# Side-chain changes in a minibinder against a Pseudomonas cold-shock protein

The binder covers a surface of a Pseudomonas cold-shock protein formed by several β-strands, their adjoining loops and both ends of the chain. It is a helical minibinder of 75 residues. All structures and outcomes described here are computed from models of the complex, and none is measured.

Target sequence: MEKLTGTIKSFTVETSFRGSDYEAVVTPDNGGPDIKIKGSNLNPSLKPGEKVTYLTTTDPKGNRYYTLNS

Starting binder sequence: MSEILREVVRVIRSHPKLRRRFLKEGRENLREVIQSAKGLSPDEAQALRNLLNIAAQGEEGREWAVDEVIKELRQ

A model of the two together, with the target as the first chain:
Amino acid sequence: MEKLTGTIKSFTVETSFRGSDYEAVVTPDNGGPDIKIKGSNLNPSLKPGEKVTYLTTTDPKGNRYYTLNS
Amino acid sequence: MSEILREVVRVIRSHPKLRRRFLKEGRENLREVIQSAKGLSPDEAQALRNLLNIAAQGEEGREWAVDEVIKELRQ
Repeated sequence: MEKLTGTIKSFTVETSFRGSDYEAVVTPDNGGPDIKIKGSNLNPSLKPGEKVTYLTTTDPKGNRYYTLNS
Repeated sequence: MSEILREVVRVIRSHPKLRRRFLKEGRENLREVIQSAKGLSPDEAQALRNLLNIAAQGEEGREWAVDEVIKELRQ
């Protein structure tokens, strides 16, 4: 499983009765455009400037998905 | 199969109560099924969160990822 690295540019959390969802904008360390990573219930809080690892995968149609913290 | 999803399958297989519930209602109630799981190590919990994170990015990703996991669990 390949882990990639990047830097948090923005991190927002929306809280509901079902739990917390987040949206992270990450600047990849290896270059390329900022990516938007959505997820739910992330235990550690993250701040702009913080280094993170993320994973990526691709479905058979070629759609790419990202997730924070391996 | 994606390494992310392979790890999800491994975790679900090792927790029989979770496996039964995932097969029964994982397509319809993914968040609730995953959030109800008990007795997970930190690595196991992260694997299941990775599935939720893929699902959060859109309906197409949710259907693909959950179907792949169910297909593998049934082998």

Binder helix 4 lies across target K38 to S40 and Y65 to L68. From helix 5, W64 rests against target T57, D59, P60 and Y65, while E60 pairs with target K61. The binder's N-terminal end meets target M1, L55 and T57, and R31 of helix 3 reaches target R18 and D21.

Each variant is made from, and compared with, the parent sequence, meaning the best design up to that point. All changes are in the binder.

## 1. L52E/A56R

In helix 4, L52 grazes target S40 and A56 rests against target K38. Predicted affinity is higher, and both changes enter the parent sequence. E52 remains marginal to the interface, whereas R56 lies along target D21, K38 and G39 and forms a salt bridge with D21. The longer, positive side chain is a plausible contributor, but its effect is not separated from that of L52E.

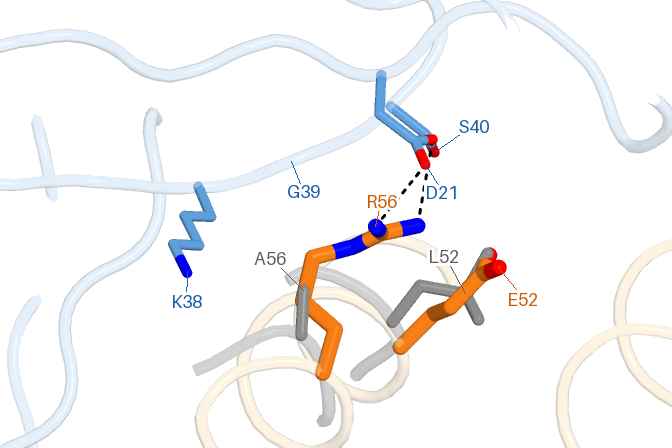
L52E/A56R beside target D21, K38, G39 and S40, with old side chains in gray, new ones in orange and target residues in blue. These views use one predicted model apiece and draw its polar contacts as dashes; some don't hold up in repeat predictions, and the text doesn't count them.

## 2. N53D/Q57N

N53 of helix 4 contacts target G39 and hydrogen-bonds to T67, while Q57 lies against target Y65 and bonds to the Y66 backbone. The pair is predicted to destabilize the complex severely and is dropped. The binder can no longer be placed reliably. Burying a charge at 53 or shortening the amide's reach at 57 could be responsible.

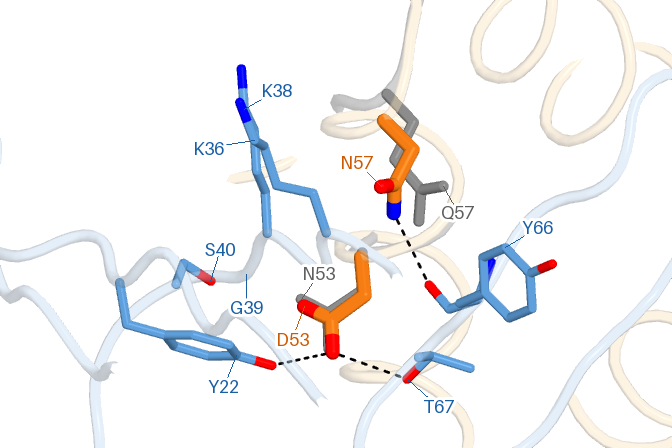
N53D/Q57N with target residues including Y22, G39, Y66 and T67.

## 3. Q46D/E63D

Q46 of helix 4 hydrogen-bonds to the backbone of target L68, and E63 of helix 5 has no persistent target contact. Predicted affinity is far lower, so the parent sequence stands. Modeling yields no dependable arrangement. Suspicion falls on position 46, since an aspartate side chain is shorter and ordinarily cannot donate a hydrogen bond, although E63D is not excluded.

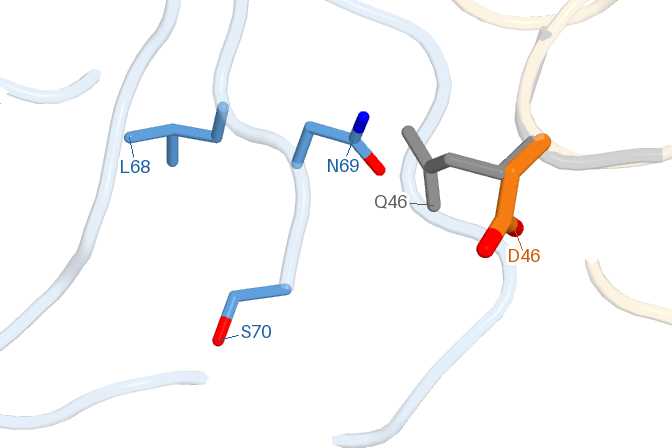
Q46D near target L68, N69 and S70.

## 4. Q46E

Glutamate replaces the glutamine that bonds to the target L68 backbone. This single change is computed to be strongly unfavorable and is not kept. The binding geometry becomes uncertain. Because the two side chains are nearly the same size, the likely cause is chemical: a hydrogen-bond donor is lost, and a negative charge arrives near the C-terminus of the modeled target.

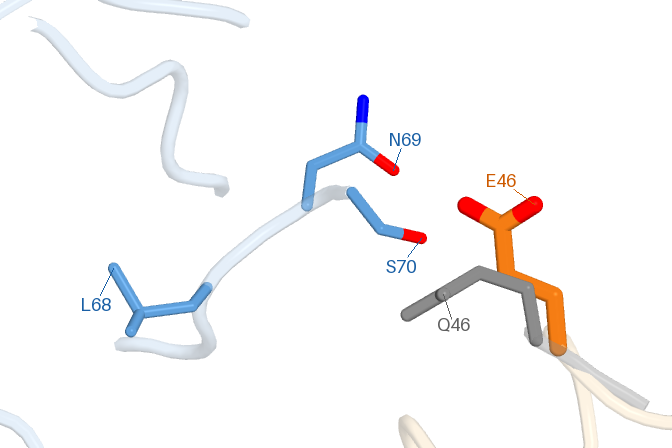
Q46E beside target L68, N69 and S70.

## 5. R31N/Q46Y

R31 of helix 3 forms a salt bridge with target D21, and Q46 bonds to the target L68 backbone. The variant has much lower predicted affinity and is set aside. No well-defined complex emerges. Asparagine cannot preserve the charge pair and tyrosine may fit poorly at the target's chain end, so either change could account for the loss.

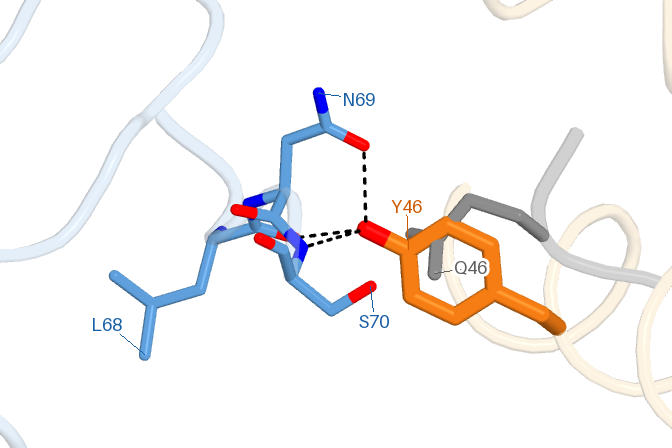
Q46Y with target L68, N69 and S70.

## 6. E52I/R56S

E52 lies at the edge of target S40, while R56 contacts target K38 and G39 and pairs with D21. The combination is computed to be unfavorable, and the parent sequence is retained. I52 stays peripheral, and S56 only brushes target K38. Lost packing and charge pairing may matter, as may the modest helix-forming tendency of serine, but the two changes cannot be weighed separately.

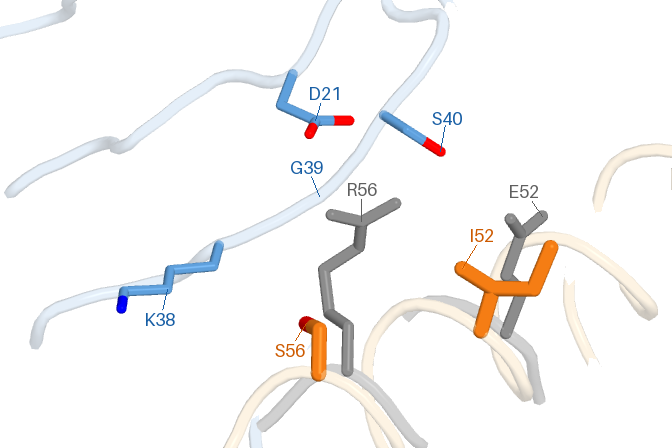
E52I/R56S near target D21, K38, G39 and S40.

## 7. E32D/N53H

In the parent sequence, E32 of helix 3 forms a salt bridge with target R18, and N53 sits against target G39 and T67, bonding to the latter. Predicted affinity is lower, and neither change is kept. D32 has no lasting contact, whereas H53 keeps the old contacts and adds target Y22 and a bond to the S40 backbone. The lost salt bridge, or crowding by the histidine ring, may outweigh these additions.

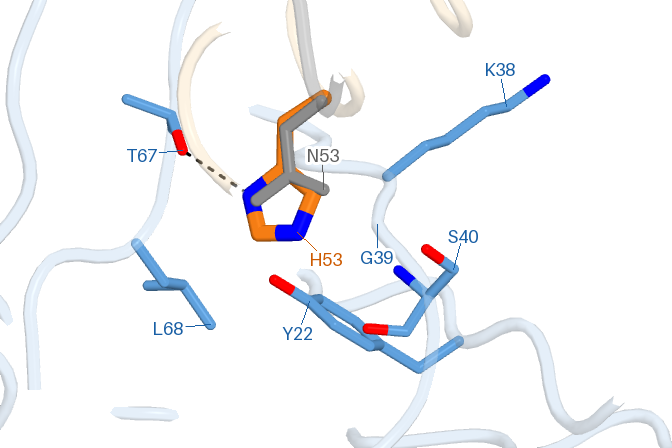
N53H among target residues including Y22, G39, S40 and T67.

## 8. E3M

E3 of helix 1 rests against target M1. Methionine here is predicted to destabilize the complex and is not adopted. Binder M3 touches the same residue, so the contacts do not explain the result. One possibility is that an acidic side chain suits the positively charged amino terminus of the target.

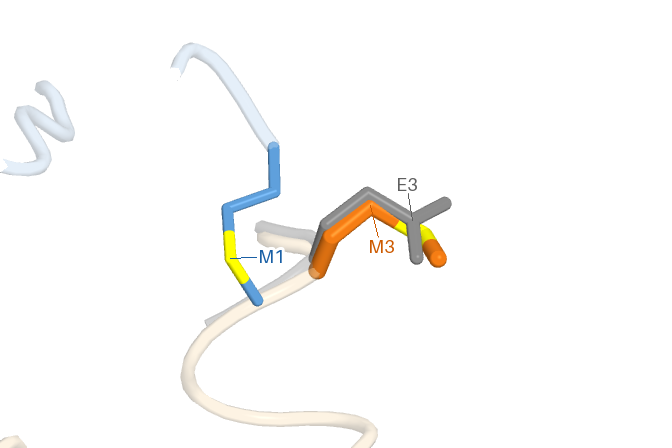
E3M next to target M1.

## 9. R31E/Q46K

R31 pairs with target D21, and Q46 hydrogen-bonds to the target L68 backbone. The computed effect is highly unfavorable, leaving the parent sequence in place. The model gives no trustworthy placement of the binder. Charge reversal at 31 would plausibly repel target D21, which makes the separate effect of lysine at 46 impossible to judge.

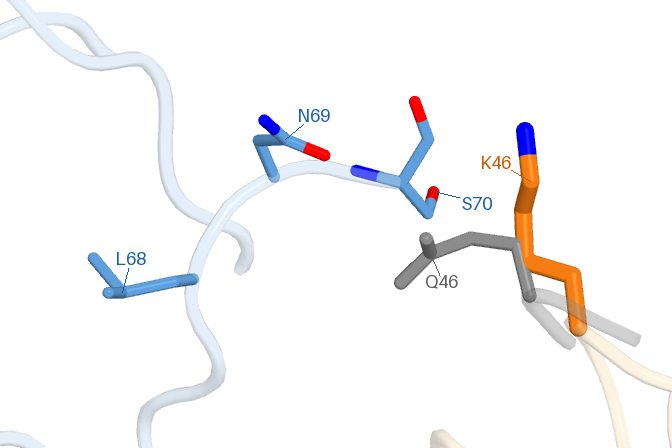
Q46K near target L68, N69 and S70.

## 10. N53S

N53, in the middle of the interface, contacts target G39 and hydrogen-bonds to T67. With serine, predicted affinity is much higher, and the change joins the parent sequence. S53 bonds to the backbones of target K38 and Y66 and rests on T67, which binder I54 now also touches. The small hydroxyl side chain probably lets helix 4 settle more snugly against the strands while satisfying their backbone groups.

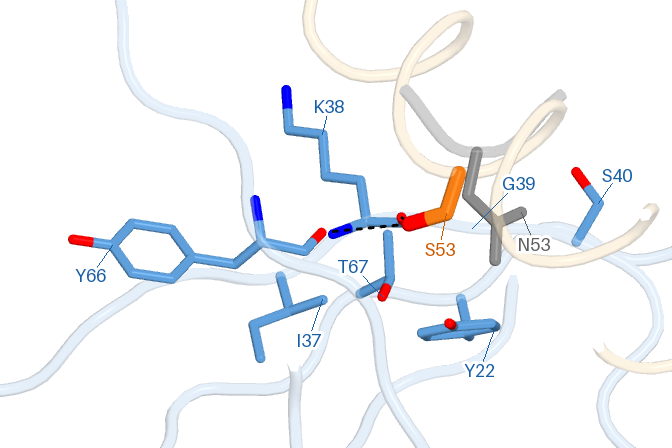
N53S among target residues including K38, G39, Y66 and T67.

## 11. E3R/R56K

E3 contacts target M1 and bonds to its backbone, while R56 spans target D21, K38 and G39. The variant is predicted to destabilize the complex and is discarded. R3 still touches target M1 but loses the hydrogen bond. K56 keeps the salt bridge to target D21 without touching K38, and binder E52 gains a bond to target S40. A preference for glutamate at 3 would agree with E3M, though R56K may contribute.

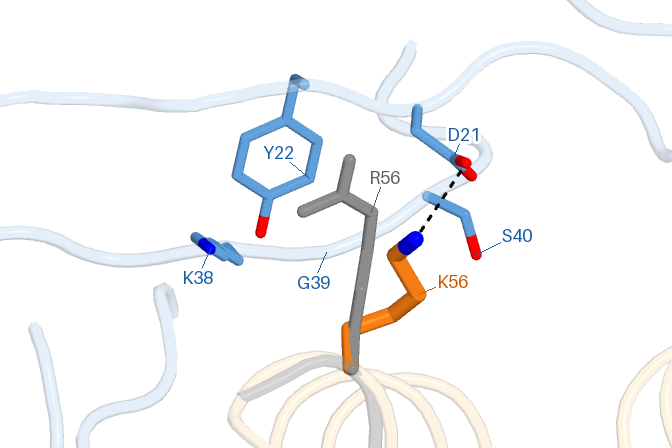
R56K with target D21, Y22, K38, G39 and S40.

## 12. R13K

R13 of helix 1 makes no sustained contact with the target. Predicted affinity is essentially unchanged, and arginine stays. K13 likewise finds no target partner, so exchanging one positive residue for another here presumably leaves the interface undisturbed.

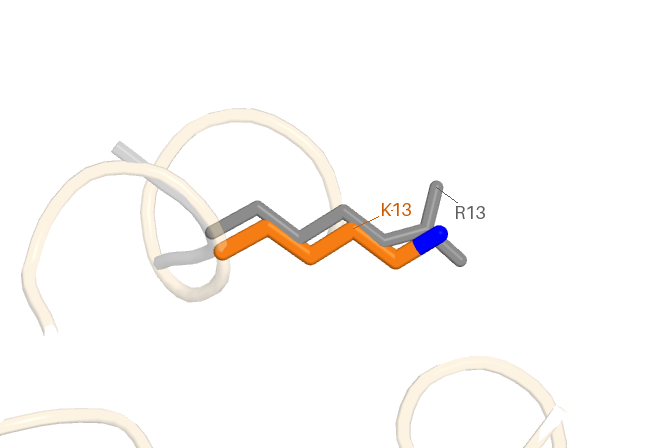
R13K, with no target residue near enough to be shown.

## 13. Q46E/S53P

Q46 bonds to the target L68 backbone and touches N69, while S53 links the backbones of target K38 and Y66 and rests on T67. A large drop in predicted affinity rules the variant out. Its binding mode is unresolved. Q46E is already strongly unfavorable in variant 4, and proline probably adds to the damage by removing the hydroxyl and distorting helix 4.

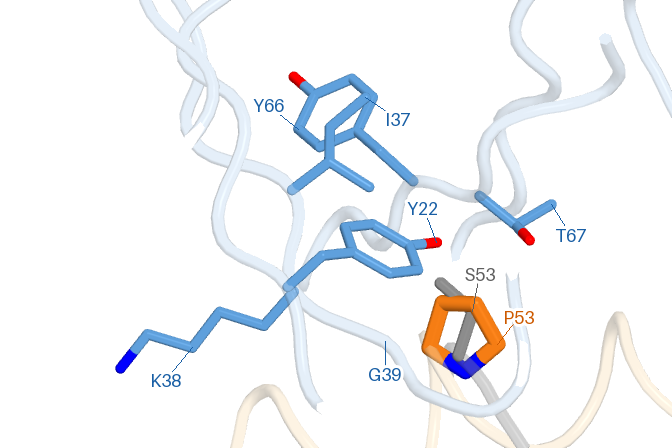
S53P near target residues including K38, Y66 and T67.

## 14. E52A

E52 makes only glancing contact with target S40 and N41. The change is computed to be about neutral and is not carried forward. A52 still skims target S40, while binder R49 gains contact with target N41 and binder I54 loses its contact with target T67. The glutamate thus appears to contribute little in this background.

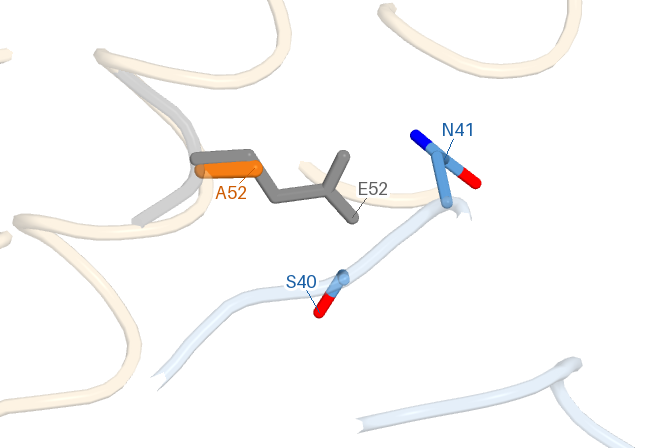
E52A beside target S40 and N41.

## 15. Q35M/R56A

Q35 of helix 3 lightly touches target R18 and N41, and R56 lies over target K38 and G39 while pairing with D21. Predicted affinity is about the same, so the parent sequence is retained. M35 rests against target R18, and A56 contacts only target K38. Either the salt bridge is worth less than its appearance suggests, or the methionine offsets its loss.

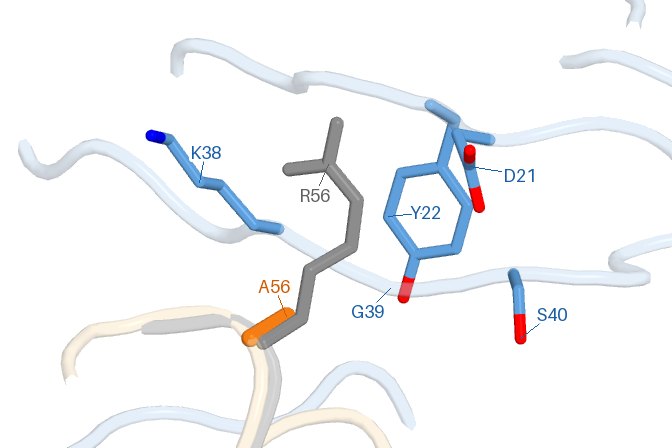
R56A with target D21, Y22, K38, G39 and S40.

## 16. Q46R/Q57A

Q46 bonds to the target L68 backbone and touches N69, while Q57 lies against target Y65 and bonds to the Y66 backbone. The pair is predicted to stabilize the complex, and both changes enter the parent sequence. R46 hydrogen-bonds to target N69 and lies along N69 and S70, and binder R49 gains a bond to the S70 backbone. A57 still touches target Y65, but neither it nor binder S53 now bonds to Y66. A long, positive donor may suit the target's C-terminus, and alanine may steady the helix, but neither change is tested alone.

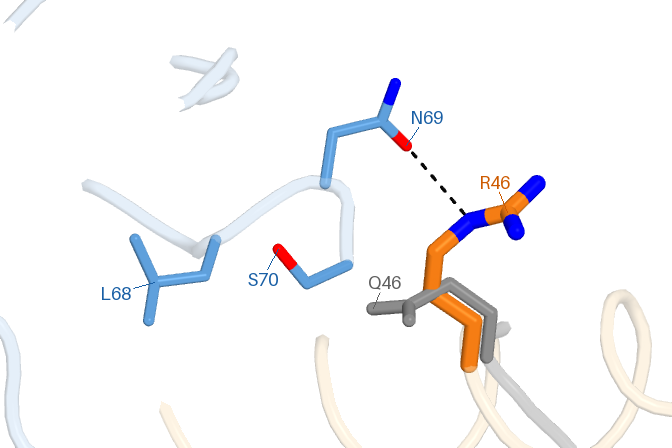
Q46R beside target L68, N69 and S70.

## 17. W64N

W64 of helix 5 lies against target T57, D59, P60 and Y65. Predicted affinity is far lower with asparagine, and tryptophan is kept. The model no longer settles on a credible complex. A small polar amide probably cannot replace the broad indole ring that covers this patch of strand and loop.

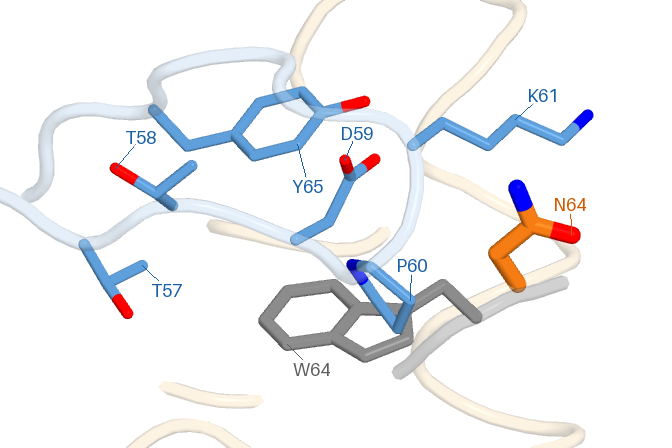
W64N with target residues including T57, D59, P60 and Y65.

## 18. Q35M

In the current parent sequence, Q35 hydrogen-bonds to the backbone of target R18. The computed effect is negligible, and glutamine remains. M35 trades the bond for packing against the same residue, apparently an even exchange. This weakens the idea that methionine compensates for R56A in variant 15, although the backgrounds differ.

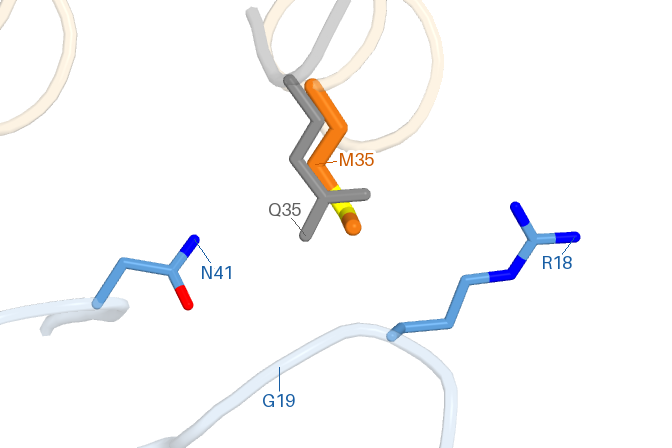
Q35M near target R18, G19 and N41.

## 19. Q35M/K38S

Q35 bonds to the target R18 backbone, whereas the binder's own K38 sits in a loop without a regular target partner. Predicted affinity hardly moves, and neither change is adopted. M35 only grazes target R18, S38 remains free of steady contact, and binder E52 gains a bond to target S40. Both positions seem tolerant of these replacements.

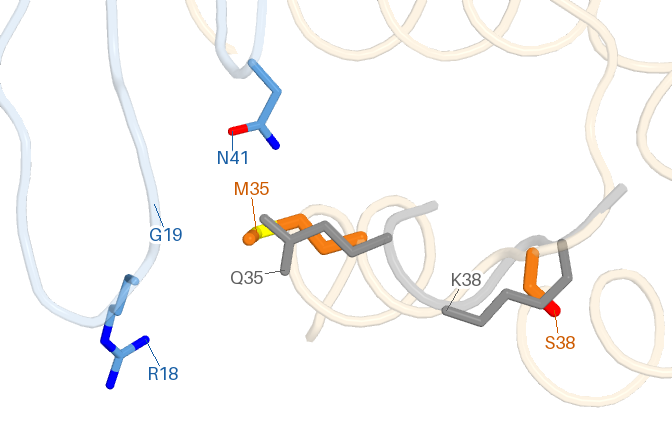
Q35M/K38S with target R18, G19 and N41.

## What the predictions favor

The best design carries Q46R/L52E/N53S/A56R/Q57A. Its predicted affinity is far higher than that of the starting binder, and its interface is modeled with confidence.

Final binder sequence: MSEILREVVRVIRSHPKLRRRFLKEGRENLREVIQSAKGLSPDEARALRNLESIARAGEEGREWAVDEVIKELRQ

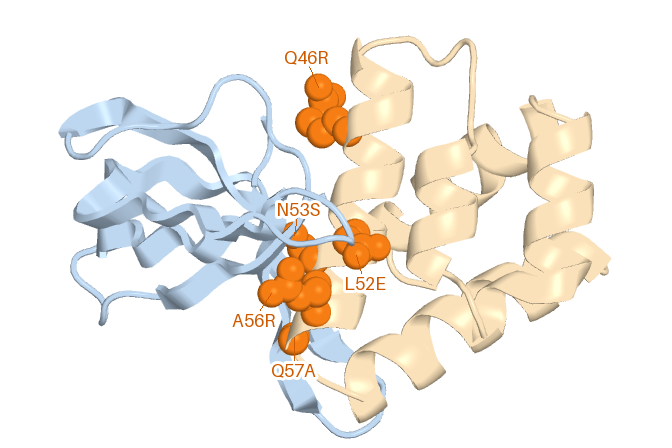
The whole final complex, with the target in pale blue, the binder in pale orange and side chains that differ from the start as orange spheres.

The clearest preferences, each supported by a single change, are for a small hydroxyl side chain at binder position 53, against target K38 and T67, and for tryptophan at 64, over target T57, D59, P60 and Y65. Glutamate is favored at 3, beside target M1. At 46, the predictions favor a flexible hydrogen-bond donor facing the target's C-terminal residues: glutamine serves, and arginine together with alanine at 57 does better.

Binder R31 and R56 both pair with target D21, but neither is changed in isolation, and R56 can give way to alanine alongside Q35M at little predicted cost. The modeled interface also includes nonpolar packing by binder I4 and I54 and polar bonds from S2, R49, N50, E60 and the G61 backbone, all untested. Positions 13, 35 and 38 tolerate the replacements tried, and 52 accepts alanine.

The predictions argue against an acid at 46, a small polar residue at 64 and loss of the glutamate at 3. On the weaker evidence of paired changes, they also disfavor aspartate, histidine or proline at 53 and removal or reversal of the positive charge at 31.